# Designing a minibinder against a putative restriction endonuclease domain-containing protein

The target is a bacterial putative restriction endonuclease domain-containing protein.

Target sequence: MKGIKIDYIPRYTYNDYVKWEGRWELIEGMPYAMTPSPVFKHQVVSNNINIQLSKLLEGCRKCKALLPLDWKIDDDTVLQPDNSVVCEEVEGDYLIRPPIMIFEILSPATAFKDRNIKYKIYESQGVKYYIMVDIDAKVAEVFELINGSYKKLKDAQRNIIAFDLDNCRIDFDFGKIWE

Starting binder: PKLVKYEIFKKDGKLYVRVDGKEYELDDFDDVEDPDDVQAQVILMEDGGKRYVKINVQHKDKVVQYIYELN

All structures and changes in binding described here are computational predictions, untested by experiment.

## Trial 1: Q41R/Y52F/N56K

Q41R/Y52F/N56K is expected to reduce affinity relative to the starting design, which remains the parent (the best design so far). In the parent, Q41 hydrogen-bonds to the backbone of target A33, Y52 rests on target I6 and P10, and N56 grazes target Y32. The variant cannot be placed reliably, so its contacts are unknown and no single change can be blamed.

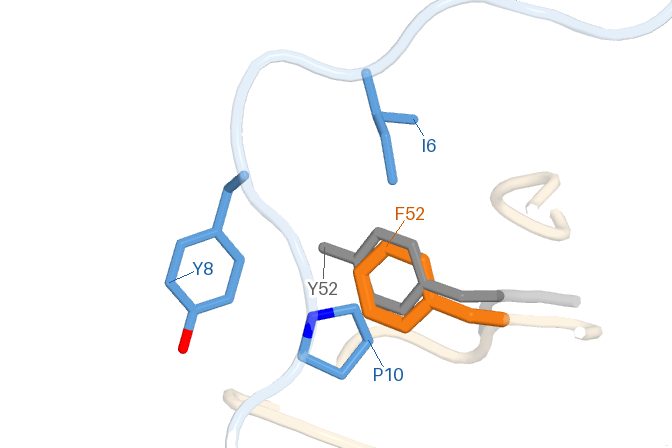
Y52F beside target I6, Y8 and P10, with the old side chain in gray, the new one in orange and target residues in blue. The close-ups each come from a single predicted structure, whose polar contacts are dashed; the text follows the consensus of the predictions, so the two can differ.

## Trial 2: P1W/N56D

The predicted effect of P1W/N56D is strongly negative. The parent's P1 nestles against target W20, W24 and P31, a patch of rings that may suit compact proline better than bulky tryptophan. However, N56D also adds a charge near target Y32, and there is no dependable pose to separate the two.

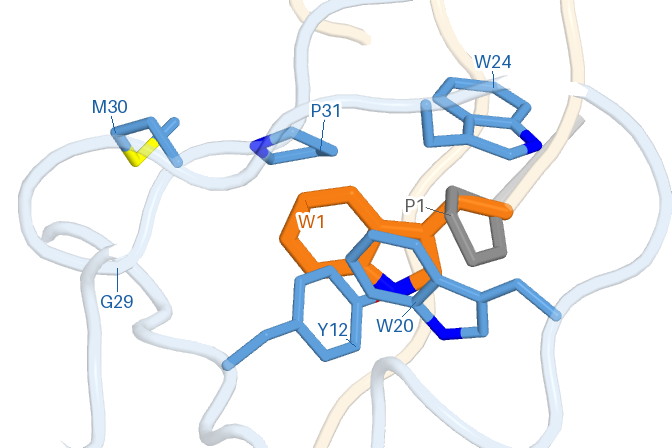
P1W, overlaid on the parent's pose, with target Y12, W20, W24 and P31.

## Trial 3: M45A/N56Y/I67F

M45A/N56Y/I67F is expected to reduce affinity. Binder M45 reaches across target P10, Y12, M30 and P31, nonpolar surface that alanine is probably too short to cover. The other changes put aromatic rings where the parent meets target Y32 and I6. The variant's placement is uncertain, so lost packing is only a possible cause.

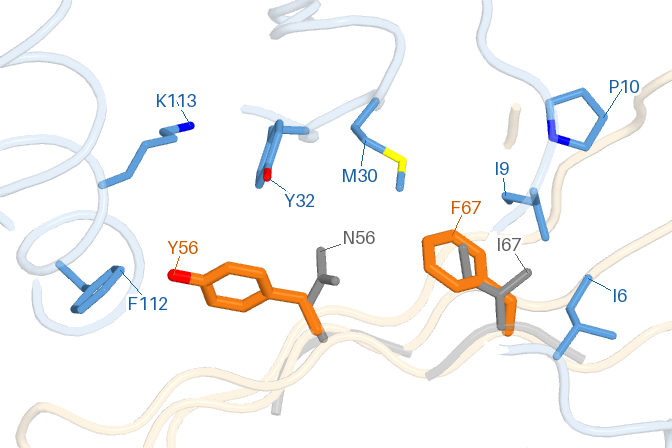
I67F and N56Y near target I6, I9, M30 and Y32.

## Trial 4: I43K/K54V

For I43K/K54V, the predicted effect is negative. Binder I43 lies against target W24 and P31, where a charge could be costly to bury. Binder K54 packs against target M30 and P31 and hydrogen-bonds to the P31 backbone, which a valine side chain cannot do. Either change could matter, but no trustworthy pose emerges.

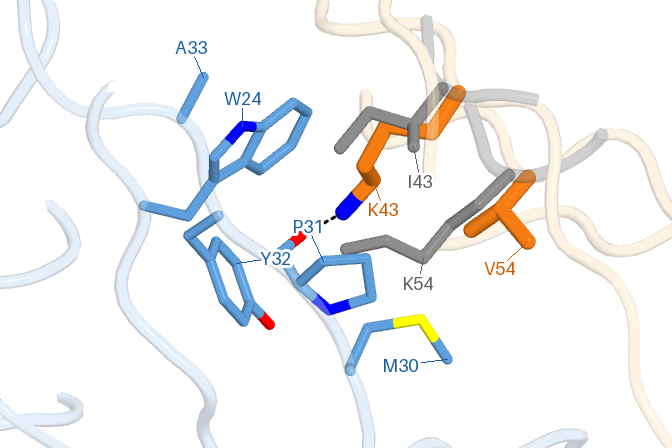
I43K and K54V with target W24, M30, P31 and Y32.

## Trial 5: P1H/Y24F/Q58E

P1H/Y24F/Q58E is expected to reduce affinity sharply, and the starting design stays the parent. The variant's binding mode is unresolved. In the parent, Y24 makes no lasting contact and Q58 only brushes target A109, T110 and A111, whereas P1 sits against the target's tryptophans. Both replacements of P1 accompany large predicted losses, suggesting that proline matters, though neither comes alone.

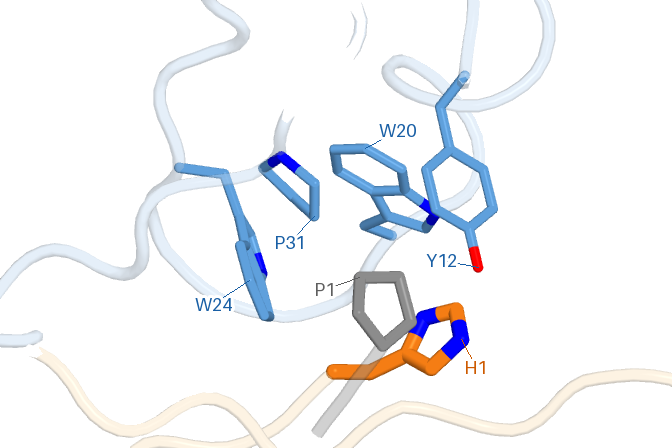
P1H next to target Y12, W20, W24 and P31.

## Trial 6: Y52F/Q65D

Y52F/Q65D is expected to enhance affinity greatly and becomes the parent. Binder Q65 only skims target M30 and Y32, but D65 hydrogen-bonds to Y32 and makes a backbone hydrogen bond with target K2. A carboxylate is a good acceptor for a tyrosine hydroxyl.

Binder F52 keeps target P10 and trades I6 for Y8. Elsewhere, binder D28 gains a salt bridge with target K2, and binder D47 gains contacts with target Y8 and the R11 backbone. This trial alone cannot divide the credit between the changes.

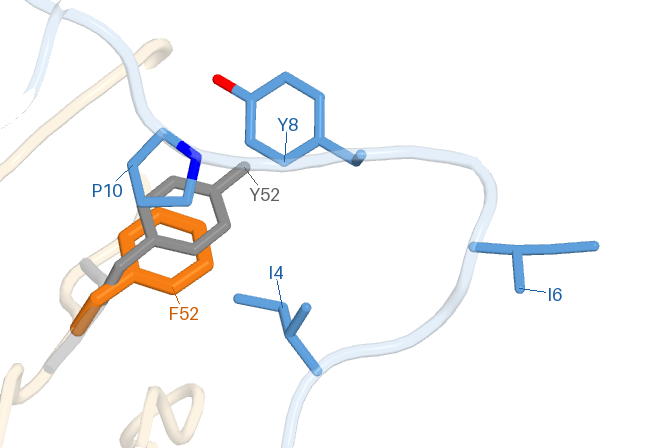
Y52F among target I4, I6, Y8 and P10.

## Trial 7: D47Y

The predicted effect of D47Y is positive, and it is carried forward. Aspartate hydrogen-bonds to target Y8 and the R11 backbone and packs against Y8 and P10. Tyrosine gives up Y8 but keeps the R11 bond and spreads across P10, R11 and Y12. Its broad ring probably covers this loop well enough to outweigh the losses, which include binder P1's contact with target Y12 and binder M45's with target M30.

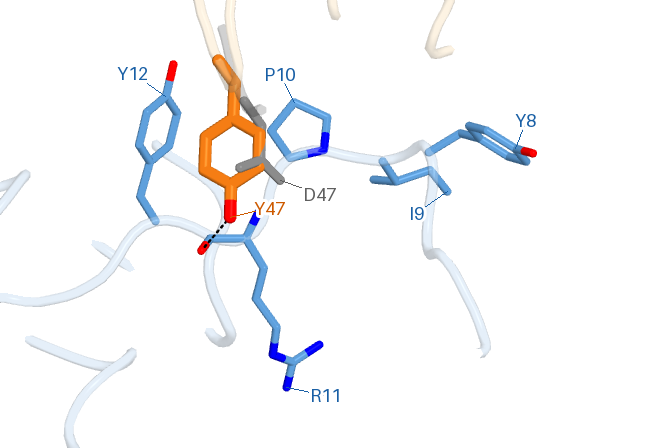
D47Y along target Y8, I9, P10, R11 and Y12.

## Trial 8: F52W/D65A

F52W/D65A is expected to reduce affinity and is set aside. Binder W52 adds target I9 to the existing Y8 and P10 contacts, but A65 cannot hydrogen-bond to target Y32 and loses steady contact altogether. Binder K54 also stops packing against target P31. The missing hydrogen bond is a plausible cause, although the larger ring may contribute.

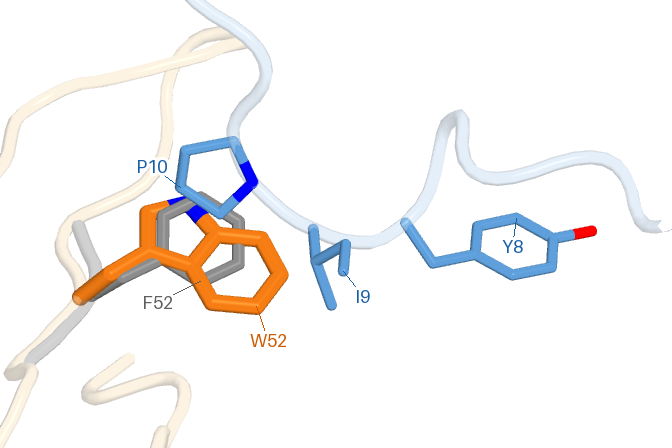
F52W with target Y8, I9 and P10.

## Trial 9: Y47W/D65R

With Y47W/D65R, the predicted effect is negative, so the parent stands. Binder W47 reproduces tyrosine's contacts, and binder I67 gains target I9. The long, positive R65, however, loses the hydrogen bond to target Y32 and only brushes that area. As in trial 8, losing D65 accompanies a predicted decline, which points toward the aspartate without isolating it.

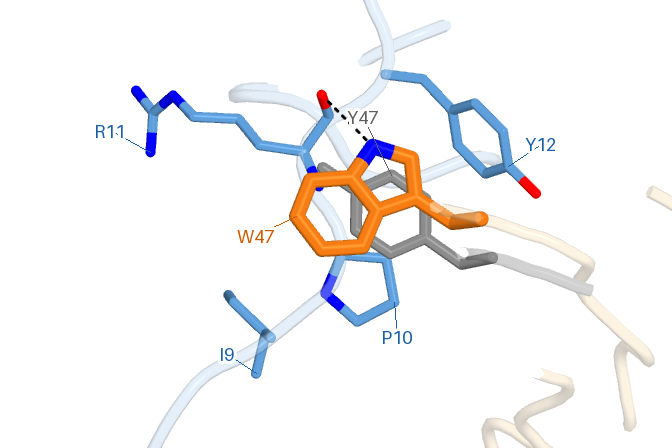
Y47W against target I9, P10, R11 and Y12.

## Trial 10: K10R/F52Y

K10R/F52Y is expected to leave affinity essentially unchanged and is not kept. Binder position 10 makes no stable contact with either side chain. Y52 retains target P10, packs against I4 in place of Y8, and hydrogen-bonds to the Y8 backbone. Both rings seem acceptable here, which suggests that Q65D supplies much of the predicted gain in trial 6.

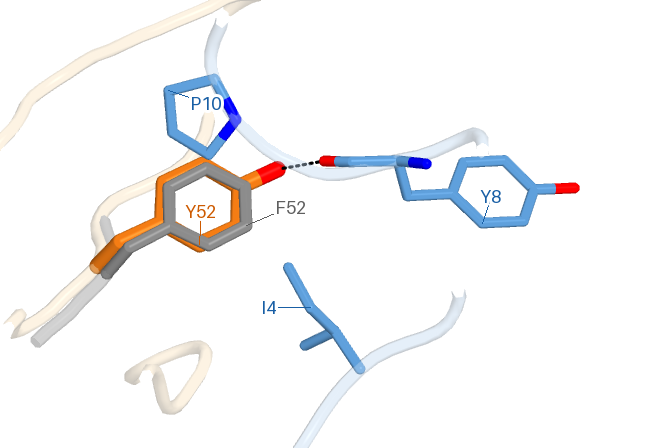
F52Y beside target I4, Y8 and P10.

## Trial 11: I67V

The predicted effect of I67V is neutral, and the parent keeps isoleucine. Binder I67 touches target M30, while the shorter valine touches target I9. One nonpolar contact replaces another, apparently an even trade.

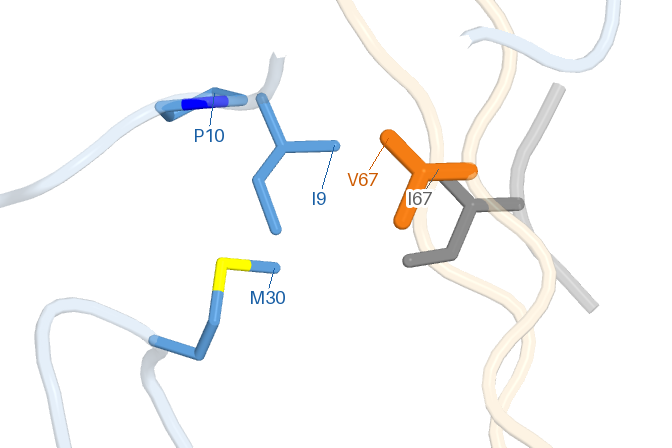
I67V near target I9, P10 and M30.

## Trial 12: Q39Y/K54H/E69Q

Q39Y/K54H/E69Q is expected to enhance affinity and becomes the parent. Binder Y39 extends glutamine's contact with target P108 to A109. H54 keeps target M30 and the hydrogen bond to the P31 backbone, while its packing shifts from P31 to Y32.

Binder E69 has no steady partner, but Q69 packs against target I6 and hydrogen-bonds to both the side chain and backbone of D7. A neutral amide can donate hydrogen bonds to an aspartate that would repel glutamate. Binder M45, Y47 and N56 also gain contacts with target M30, Y8 and Y32, respectively. Any of the changes may contribute.

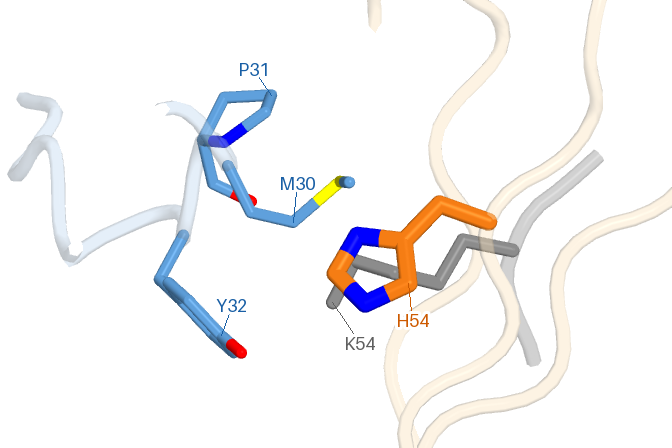
K54H with target M30, P31 and Y32.

## Trial 13: V63G/Y68H

V63G/Y68H has a positive predicted effect, and both changes are carried forward. Glycine gives up most of valine's packing against target F112, and binder position 68 has no persistent contact before or after, so the direct contacts do not explain the result. Binder Q58 does gain hydrogen bonds to the backbone of target A109 and F112, perhaps because removing valine lets it approach.

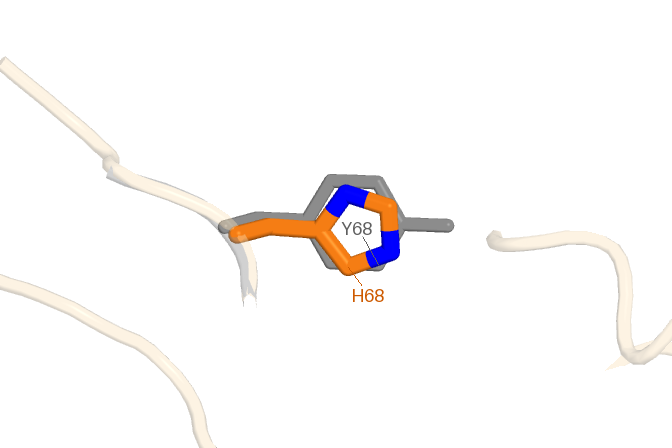
Y68H, with no target residue close enough to be drawn.

## Trial 14: Y24K/Q41M/I43Y

A large reduction in affinity is expected from Y24K/Q41M/I43Y, so it is dropped. Binder position 24 loses only a glancing contact with target M1. M41 still touches target A33 but lacks glutamine's hydrogen bond to its backbone. Y43 bonds to that backbone instead, keeping W24 but leaving P31 for Y32 and A33.

Farther away, binder F52 and I67 lose target I6, and binder Q69 loses its bond to the target D7 backbone. The larger ring at 43 may shift the binder, though the changes cannot be separated.

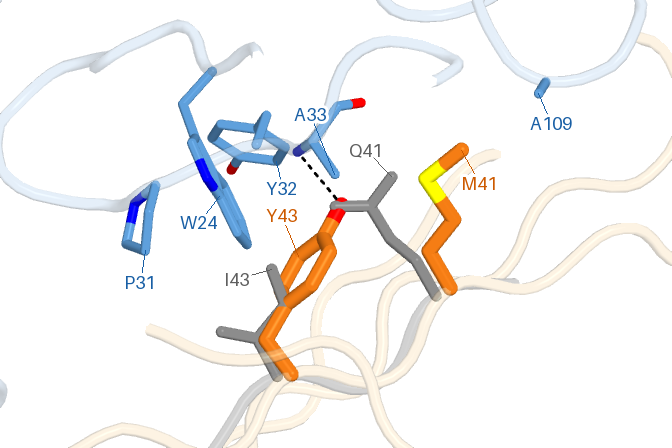
I43Y and Q41M with target W24, P31, Y32 and A33.

## Trial 15: H54Y/Q69R

The predicted effect of H54Y/Q69R is negative, and the parent is retained. Binder Y54 hydrogen-bonds to target Y32 instead of the P31 backbone. R69 might seem a natural partner for target D7, yet it loses glutamine's contacts with I6 and D7 and merely grazes Y8. Binder Y47 also loses target Y8, and F52 loses target I6. A new bond from binder Q58 to the target K113 backbone apparently does not compensate.

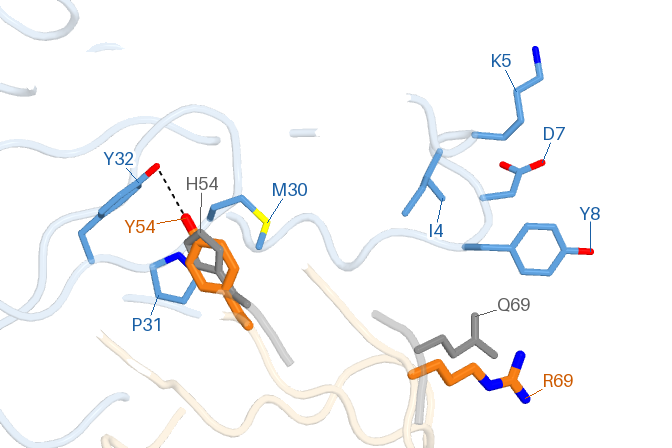
H54Y and Q69R with target D7, Y8, M30, P31 and Y32.

## What this target wants from a binder

The best design comes from trial 13 and carries Q39Y/D47Y/Y52F/K54H/V63G/Q65D/Y68H/E69Q. Its interface is confidently modelled, and its predicted affinity is far above that of the starting design.

Final binder: PKLVKYEIFKKDGKLYVRVDGKEYELDDFDDVEDPDDVYAQVILMEYGGKRFVHINVQHKDKGVDYIHQLN

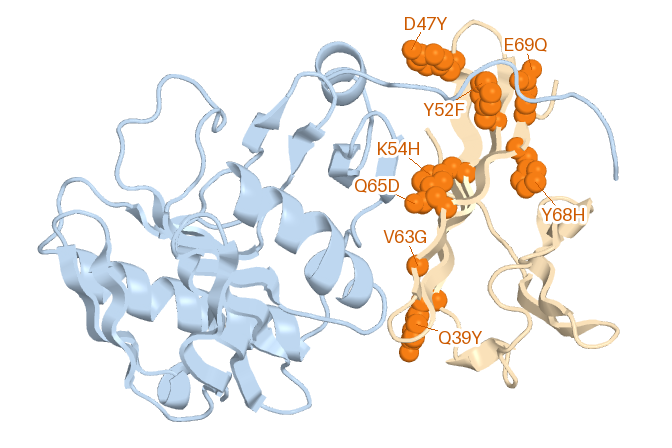
The final complex, with the target in pale blue, the binder in pale orange and side chains that differ from the start as orange spheres.

The predictions favor nonpolar cover for the target surface formed by Y12, W20, W24, M30 and P31, supplied by binder P1, I43 and M45. Along the target loop from I6 to Y12, they favor aromatic rings: tyrosine at binder position 47, and phenylalanine or tyrosine at 52. Isoleucine and valine serve about equally at 67.

Around this packing, they favor well-placed hydrogen bonds: binder D65 to target Y32, Q69 to target D7, and Q41, H54 and Q58 to the target backbone at A33, P31 and A109/F112, respectively. Binder K50 adds a salt bridge to target D7, and Y39 covers target P108 and A109.

The predictions argue against replacing binder P1, shortening M45, putting lysine or tyrosine at 43, or giving up the hydrogen bonds at 41, 54, 65 and 69. These warnings come from combined changes, so each is tentative for its individual position.